# Side-chain substitutions in a minibinder against a copper A domain

A patch of exposed aromatic rings surrounded by polar groups poses a double problem: a binder must cover the rings while finding partners for the polar atoms it takes out of water. Such a patch, formed largely by loops, was the site addressed here on a bacterial protein containing the copper A binding domain of cytochrome oxidase subunit II. Every structure and binding effect described below was computed rather than measured.

Target sequence: MKYKILLLCFFILSGCAAVQKDKFLKGMPPDAPVQNIHMTAKRYEYTPDVVLVKQGTHVILEIESLDITHGFKIGQYGINVTIPEKEKVTVEFYAREPGTYPFKCSHFCGFGHFGMNGKLIVE

Starting minibinder, 84 residues: GPEEELEKEPEVRENPGKMLLMLFAEQKEDEGEDLSPEEAEREFLELVADPKKFIEWVYKTYEKPQAEEIVVIYRAYLRKLAQQ

Predicted starting complex, target first:
Amino acid sequence: MKYKILLLCFFILSGCAAVQKDKFLKGMPPDAPVQNIHMTAKRYEYTPDVVLVKQGTHVILEIESLDITHGFKIGQYGINVTIPEKEKVTVEFYAREPGTYPFKCSHFCGFGHFGMNGKLIVE
Amino acid sequence: GPEEELEKEPEVRENPGKMLLMLFAEQKEDEGEDLSPEEAEREFLELVADPKKFIEWVYKTYEKPQAEEIVVIYRAYLRKLAQQ
């Protein structure tokens, strides 16, 4: 009896954690094709600063800082992450809707911070 | 130096208060705070009105080289206020 109740609570807790991560993957079919993209960030540019993906892909974007801490924000996707100095972070999302989605640095990296941007193109 | 680098960035030179507000709002979002634009501006104005609190917040929040550049922007902000 005790272990059945614990298993039920465990499933509920796992579901809540998955929901937080799933908001960028909402509605993605399990067999969506995967597109792996590597990006670097340095003062004051992303490379590449134009990211082209196909609609309906599971995008796995790895962002590496080459120098100091930077941010990466795609406002329309609700994505906002910090890339610590000389580290990598991975952002996963489902490219559901065609369009052009600006992204920008969201962590002050110097006077050129305000012009450090790019765009995601989904087509 | 940092003052000379500021002169090369027209938007920062001409609108230091706007740039500082953008930095403040970015940092609050990164910390997980869900502030309306009005709430962010109110908290920002309260912080920058106290130079000791603002400078402490900057050096707690950013690494030293970036913190020094933000303080340069803050001095430009204070100079523009003094001209009004």
């Amino acid at each position: 009896m005790k272990y059945k109740i614990l298993l039920l609570c465990f499933f509920i807790l796992s579901g809540c954690a998955a929901v937080q991560k799933d908001k960028f993957l909402k509605g993605m079919p399990p067999d969506a094709p995967v597109q792996n993209i590597h990006m670097t960030a340095k003062r004051y540019e992303y490379t590449p600063d134009v990211v082209l993906v196909k609609q309906g892909t599971h995008v796995i974007l790895e962002i590496e800082s080459l120098d100091i801490t930077h941010g990466f924000k795609i406002g329309q996707y609700g994505i906002n992450v910090t890339i610590p100095e000389k580290e990598k972070v991975t952002v996963e999302f489902y490219a559901r809707e065609p369009g052009t989605y600006p992204f920008k640095c969201s962590h002050f990296c110097g006077f050129g911070h305000f012009g450090m941007n790019g765009k995601l193109i989904v087509e | 130096g940092p003052e000379e680098e500021l002169e090369k960035e027209p938007e920062v030179r001409e609108n230091p208060g706007k740039m500082l507000l953008m930095l403040f709002a970015e940092q609050k979002e990164d910390e997980g705070e869900d502030l309306s634009p009005e709430e962010a501006e109110r908290e920002f104005l309260e912080l920058v009105a106290d130079p000791k609190k603002f400078i402490e917040w900057v050096y707690k929040t950013y690494e030293k080289p970036q913190a020094e550049e933000i303080v340069v922007i803050y001095r430009a902000y204070l100079r523009k206020l003094a001209q009004q």

The binder faced target residues Phe108, Phe111 and Phe114, chiefly through helices 3 and 6. Each step made substitutions in the incumbent, the best design up to that point, and was judged against it.

## Step 1: E9S + V72F

Binder residues Glu9, in a loop, and Val72, in helix 6, both lay against target Phe111. Following E9S + V72F, the complex was predicted to be far less stable, and the starting design stayed. No reliable binding arrangement emerged. Serine may have been too short or phenylalanine too bulky, but their effects could not be separated.

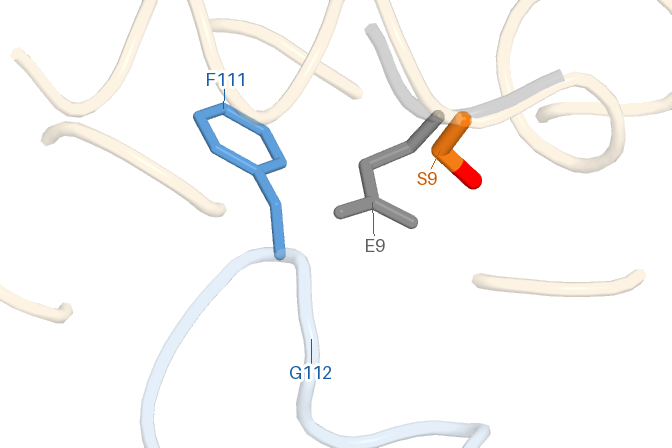
E9S overlaid on the earlier pose, with the old side chain gray, the new one orange, and target Phe111 and Gly112 blue. Only one of the repeated predictions is pictured each time, with dashes for its possible hydrogen bonds; the text counts only contacts that most of the models share.

## Step 2: L6F + Q66V

Binder Leu6, in helix 1, touched target Phe111, while Gln66, in helix 6, met target Ile68, Phe108 and Cys109. The L6F + Q66V variant was expected to bind more strongly and became the incumbent. Phe6 retained its partner, Val66 gave up only Ile68, and binder Glu63 gained a hydrogen bond to the backbone of target Thr69, although some packing was lost elsewhere. An added ring and a nonpolar replacement for an amide plausibly suited this hydrophobic patch, but neither could be credited alone.

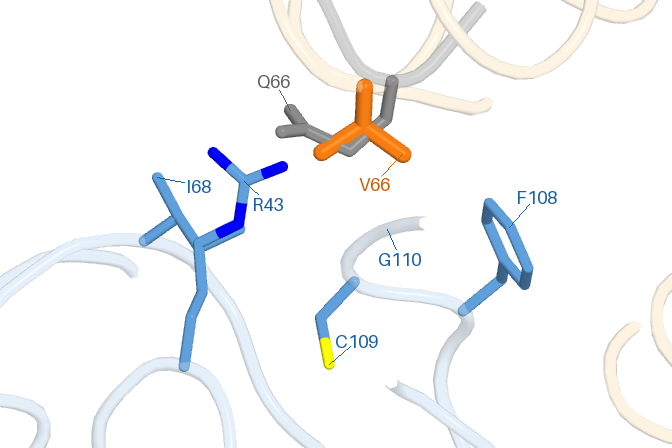
Q66V beside target Ile68, Phe108 and Cys109.

## Step 3: L23F

Leu23, in binder helix 3, rested on target Phe108. With L23F, predicted engagement faded, and leucine was retained. Phe23 still touched the same ring, and binder Asp30 gained a hydrogen bond to target Asn80, so the contacts did not explain the decline. The larger, stiffer side chain may have fitted less comfortably.

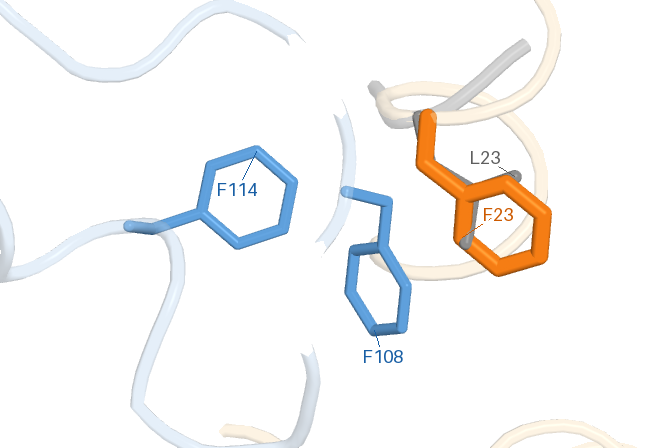
L23F with target Phe108 and Phe114.

## Step 4: D30N

Further along helix 3, binder Asp30 formed a hydrogen bond with target Thr82. After D30N, the modelled complex was more stable, and the substitution was carried forward. Asn30 bonded instead to target Asn80 and the backbone of target Ser106. An amide can both donate and accept hydrogen bonds, whereas a carboxylate only accepts them, which probably made asparagine the better match for this polar edge.

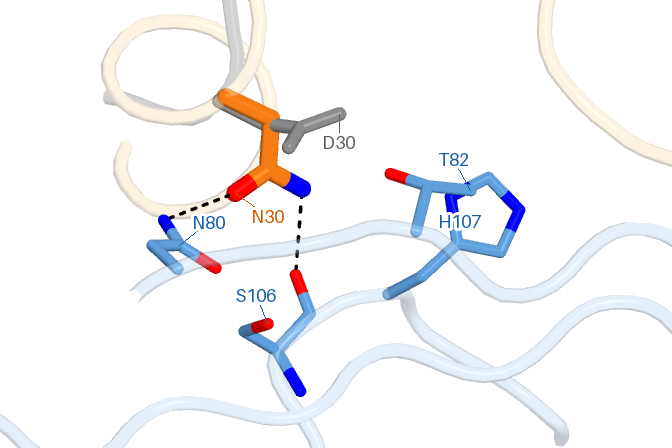
D30N among target Asn80, Thr82 and Ser106.

## Step 5: L23I + R75K

Binder Leu23 contacted target Phe108, whereas Arg75, in helix 6, had no persistent partner on the target. The L23I + R75K variant was predicted to bind about as well as the incumbent, which was kept. Ile23 reached both Phe108 and Phe114 of the target, Lys75 remained unengaged, and binder Val72 lost touch with target Phe111. Both substitutions conserved side-chain character, and the packing changes may have offset each other.

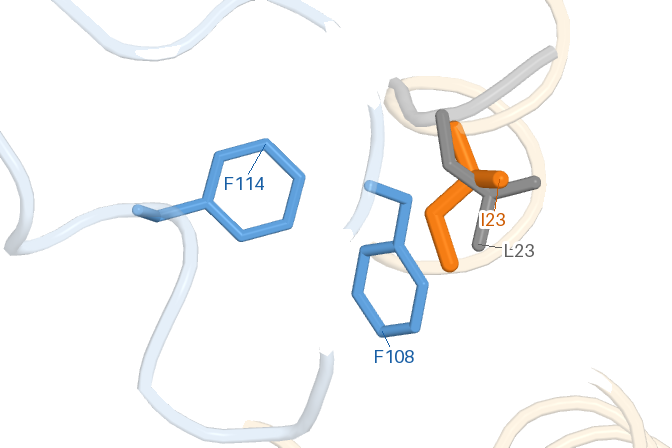
L23I near target Phe108 and Phe114.

## Step 6: L23K + E63Y

The binder's loop residue Glu63 made hydrogen bonds to the backbone and side chain of target Thr69, close to the like-charged target Glu85. It was replaced together with Leu23, the neighbor of target Phe108. Computed engagement fell sharply for L23K + E63Y, which was set aside. The variant could not be placed with confidence. A charge against the aromatic patch, loss of the glutamate's bonds, or both could have been responsible.

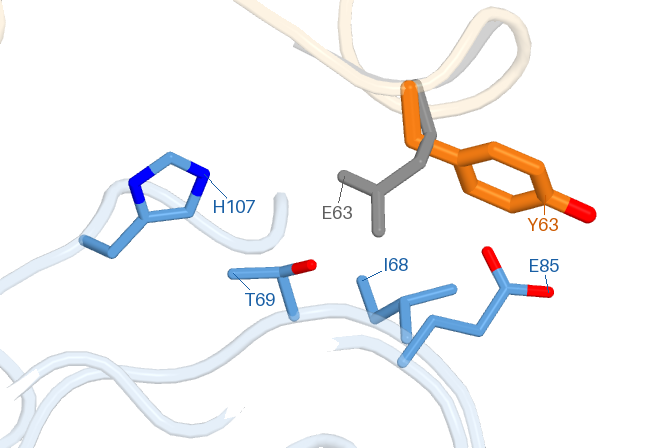
E63Y overlaid on the earlier pose, near target Thr69 and Glu85.

## Step 7: I73F

Ile73, in binder helix 6, leaned on target Phe111. Following I73F, the complex was computed to be less stable, so the incumbent stood. Phe73 touched target Phe108 as well as Phe111, leaving the decline unexplained by its contacts. Binder Val12 did lose contact with Phe111, suggesting that the added bulk disturbed neighboring packing.

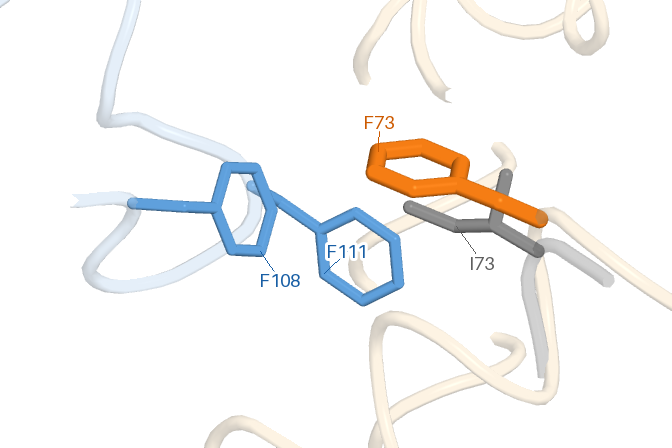
I73F with target Phe108 and Phe111.

## Step 8: E63D + I70L

Binder Glu63 bonded to target Thr69, and Ile70, in helix 6, sat against target Phe108. Weaker binding was predicted for E63D + I70L, and neither substitution was kept. Leu70 preserved its contact, but Asp63 lost the hydrogen bonds while staying near target Glu85. The shorter acid may have kept the repulsion without the compensation, though altered packing elsewhere could also have contributed.

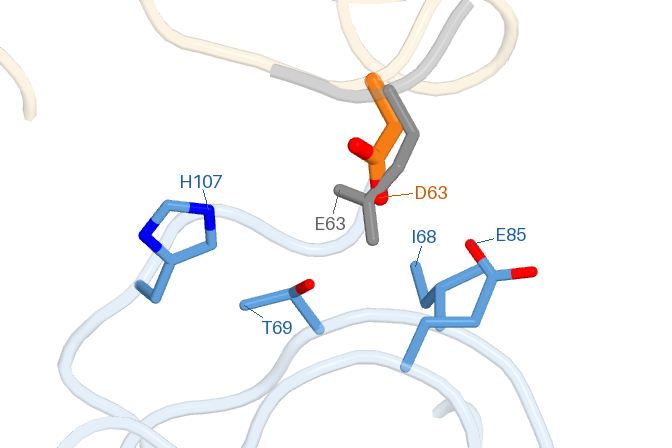
E63D near target Thr69, Glu85 and His107.

## Step 9: E26V

Glu26, in binder helix 3, lay along target Ser106 and His113 and formed a hydrogen bond with the histidine. The E26V variant's modelled engagement dropped steeply, and glutamate stayed. Val26 touched only Ser106. Because this substitution was made alone, it pointed to the value of reaching and bonding to His113, which a short, nonpolar side chain could not do.

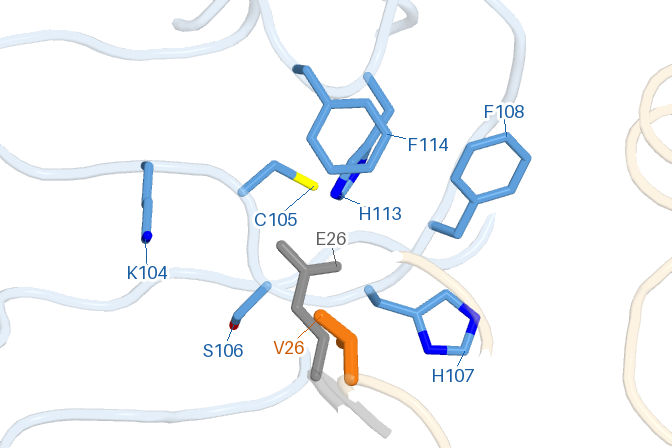
E26V beside target Ser106 and His113.

## Step 10: I70E + I73K

Binder Ile70 and Ile73 covered target Phe108 and Phe111, respectively. With I70E + I73K, the predicted complex was much less stable, and the pair was dropped. No dependable pose was found. Charged groups are costly to remove from water, so the pair probably spoiled the nonpolar face that helix 6 presented to the rings.

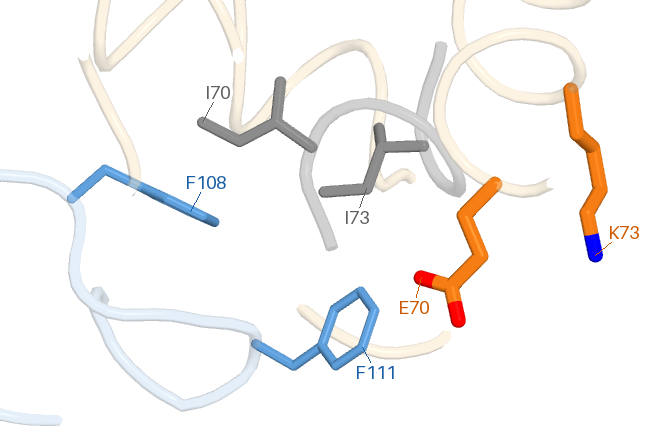
I70E + I73K overlaid on the earlier pose, with target Phe108 and Phe111.

## Step 11: E26L + E69K

Binder Glu26 bonded to target His113. Glu69, in helix 6, formed a salt bridge with target Arg43, and both touched target Phe111 and bonded to its backbone. The E26L + E69K variant was expected to bind far more weakly and was not adopted. Its placement was uncertain. Leucine could not supply the side-chain hydrogen bond, and lysine would have faced another positive charge, so either may have done harm.

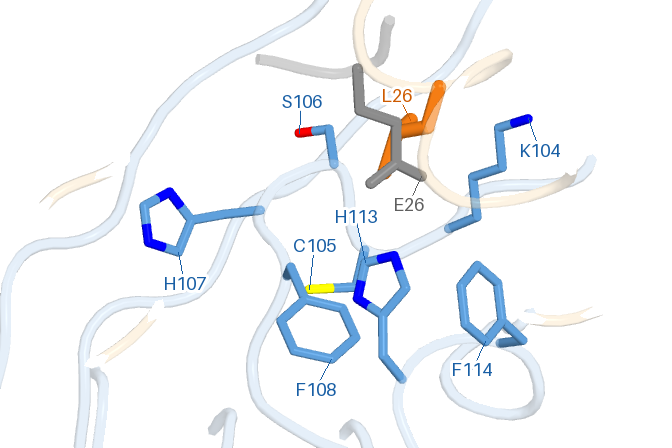
E26L with target Ser106 and His113.

## Step 12: F6V + E26N

Binder Phe6 rested on target Phe111, and binder Glu26 spanned target Ser106 and His113. Predicted engagement weakened greatly with F6V + E26N, leaving the incumbent in place. Val6 still met Phe111, though binder Glu9 no longer did, and Asn26 only grazed Ser106. Polarity without length seemed insufficient at position 26, although the smaller residue 6 may have shared the blame.

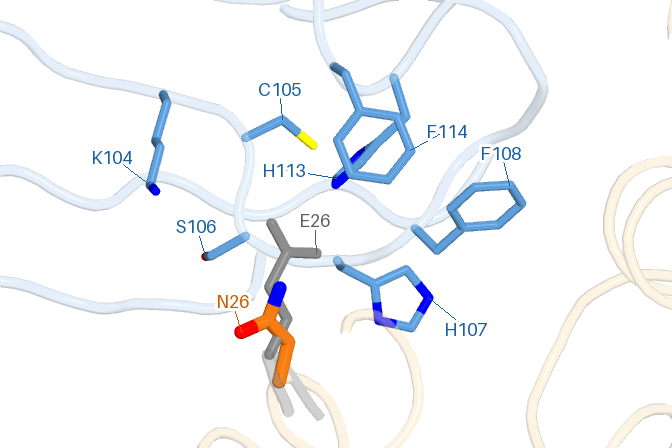
E26N near target Ser106 and His113.

## Step 13: E26N + E63Q

The binder's Glu26 and Glu63 bonded to target His113 and Thr69, respectively. Following E26N + E63Q, computed stability was far lower, and both glutamates were retained. Gln63 kept the backbone bond to Thr69 and gained a hydrogen bond to target Glu85, while Asn26 merely brushed target Ser106 and His113. Position 26 was therefore the likelier cause, though E63Q was never assessed alone.

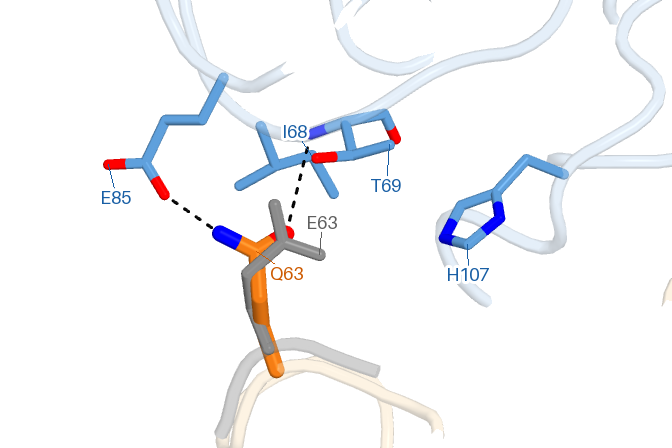
E63Q beside target Thr69 and Glu85.

## Step 14: L23K + I70L

Binder Leu23 and Ile70 met target Phe108 from different helices. Much weaker binding was predicted for L23K + I70L, and the incumbent remained. No convincing pose emerged. Leu70 had allowed a defined complex in step 8, whereas neither Lys23 variant gave one, suggesting that charge beside the ring was the main liability.

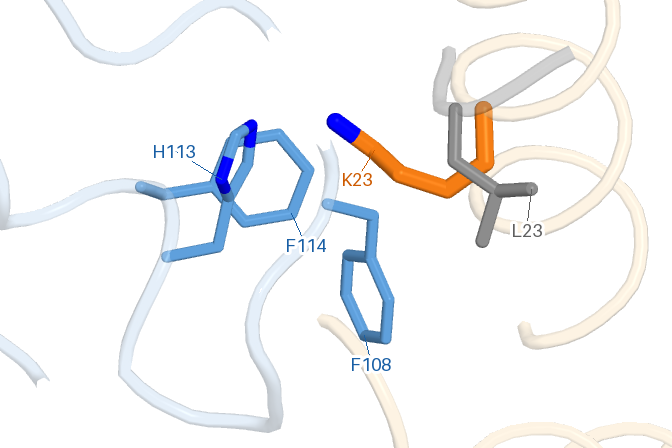
L23K with target Phe108, His113 and Phe114.

## Step 15: E26D + V72S

Binder Glu26 engaged target Ser106 and His113, and binder Val72 touched target Phe111. The E26D + V72S variant's predicted engagement fell far below that of the incumbent, which stayed. Asp26 lost His113 but formed salt bridges with target Lys73 and Lys104, binder Asn30 lost its bond to Ser106 while gaining others, and Ser72 scarcely reached Phe111. The new polar contacts apparently could not make up for the lost bonds and nonpolar cover.

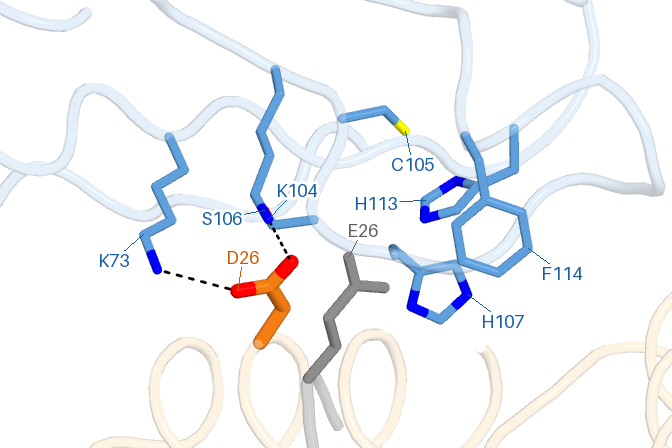
E26D among target Lys73, Lys104, Ser106 and His113.

## Step 16: E9Y + V12Y

In the incumbent, Glu9 in a loop and Val12 in helix 2 both bordered target Phe111. After E9Y + V12Y, the modelled complex was more stable, and this variant took over. Both tyrosines kept that contact. Tyr9 also reached target Gly112, while Tyr12 added target Phe108 and a hydrogen bond to the Phe111 backbone. Together, the broad rings probably covered the aromatic loop more fully.

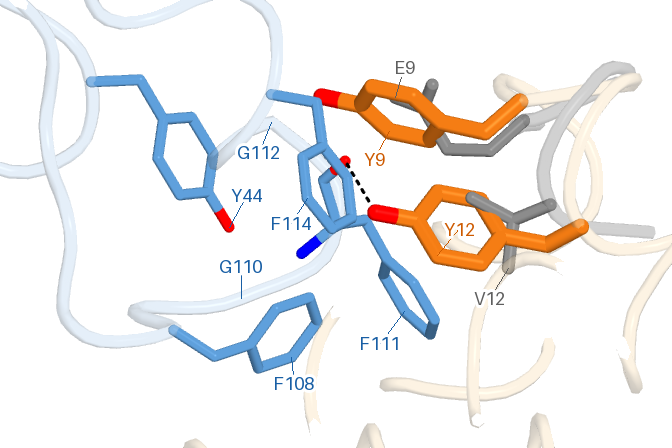
E9Y + V12Y with target Phe108, Phe111 and Gly112.

## Step 17: Y62F + I70R

The binder's loop residue Tyr62 lay against target His107 and Phe108, and binder Ile70 also touched Phe108. The Y62F + I70R variant was expected to bind far more weakly and was set aside. The binder shifted: Phe62 kept only Phe108, Arg70 skimmed target Phe111, and binder Tyr12 lost its Phe108 contact and backbone bond. Binder Glu5 gained polar contacts, including a salt bridge to target Arg43. Charge at position 70 was a plausible cause, as in step 10, but the missing hydroxyl could not be excluded.

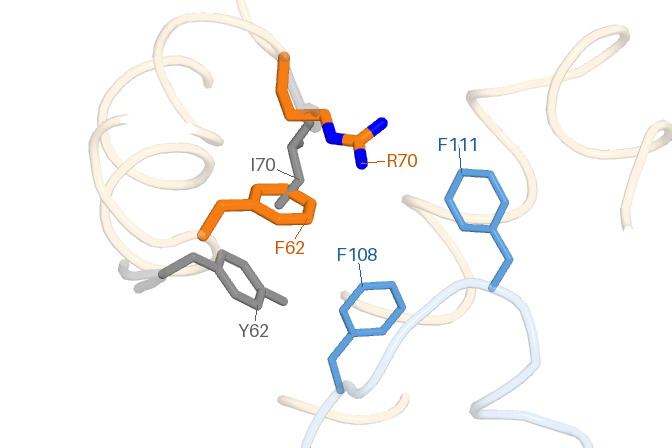
Y62F + I70R near target Phe108 and Phe111, with the earlier binder overlaid on the new pose.

## The resulting design: L6F + E9Y + V12Y + D30N + Q66V

The incumbent from step 16 was the best of the series. It ranked far above the starting design, and its interface was predicted with confidence.

Final sequence: GPEEEFEKYPEYRENPGKMLLMLFAEQKENEGEDLSPEEAEREFLELVADPKKFIEWVYKTYEKPVAEEIVVIYRAYLRKLAQQ

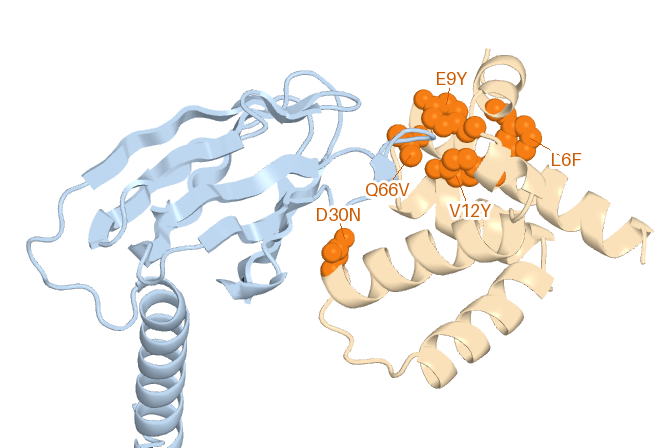
The whole final complex, with the target pale blue, the binder pale orange, and side chains that differ from the start as orange spheres.

## What this target asked of a binder

The predictions favored broad, largely nonpolar cover for the target's exposed phenylalanines. Binder Phe6, Tyr9 and Tyr12 gathered around target Phe111 alongside binder Val72 and Ile73. Binder Leu23, Tyr62, Val66 and Ile70 covered target Phe108, and binder Met19 and Met22 met target Phe114. Aromatic rings suited positions 6, 9 and 12, although all were introduced in paired substitutions. Positions 23 and 73 did better with aliphatic side chains than with phenylalanine.

Around this core, the predictions favored polar groups of the proper reach. The clearest case was binder Glu26, bonded to target His113, since every variant that replaced it fared far worse. Asparagine was preferred to aspartate at binder position 30, and the best design kept Glu63 against target Thr69 and Glu69 against target Arg43.

The modelled outcomes argued against placing charges at binder positions 23, 70 and 73, shortening residues 26 or 63, or reversing the charge at 69, though most of this evidence came from pairs. Extra contacts were no assurance of stronger predicted binding, particularly when they came at the expense of established ones.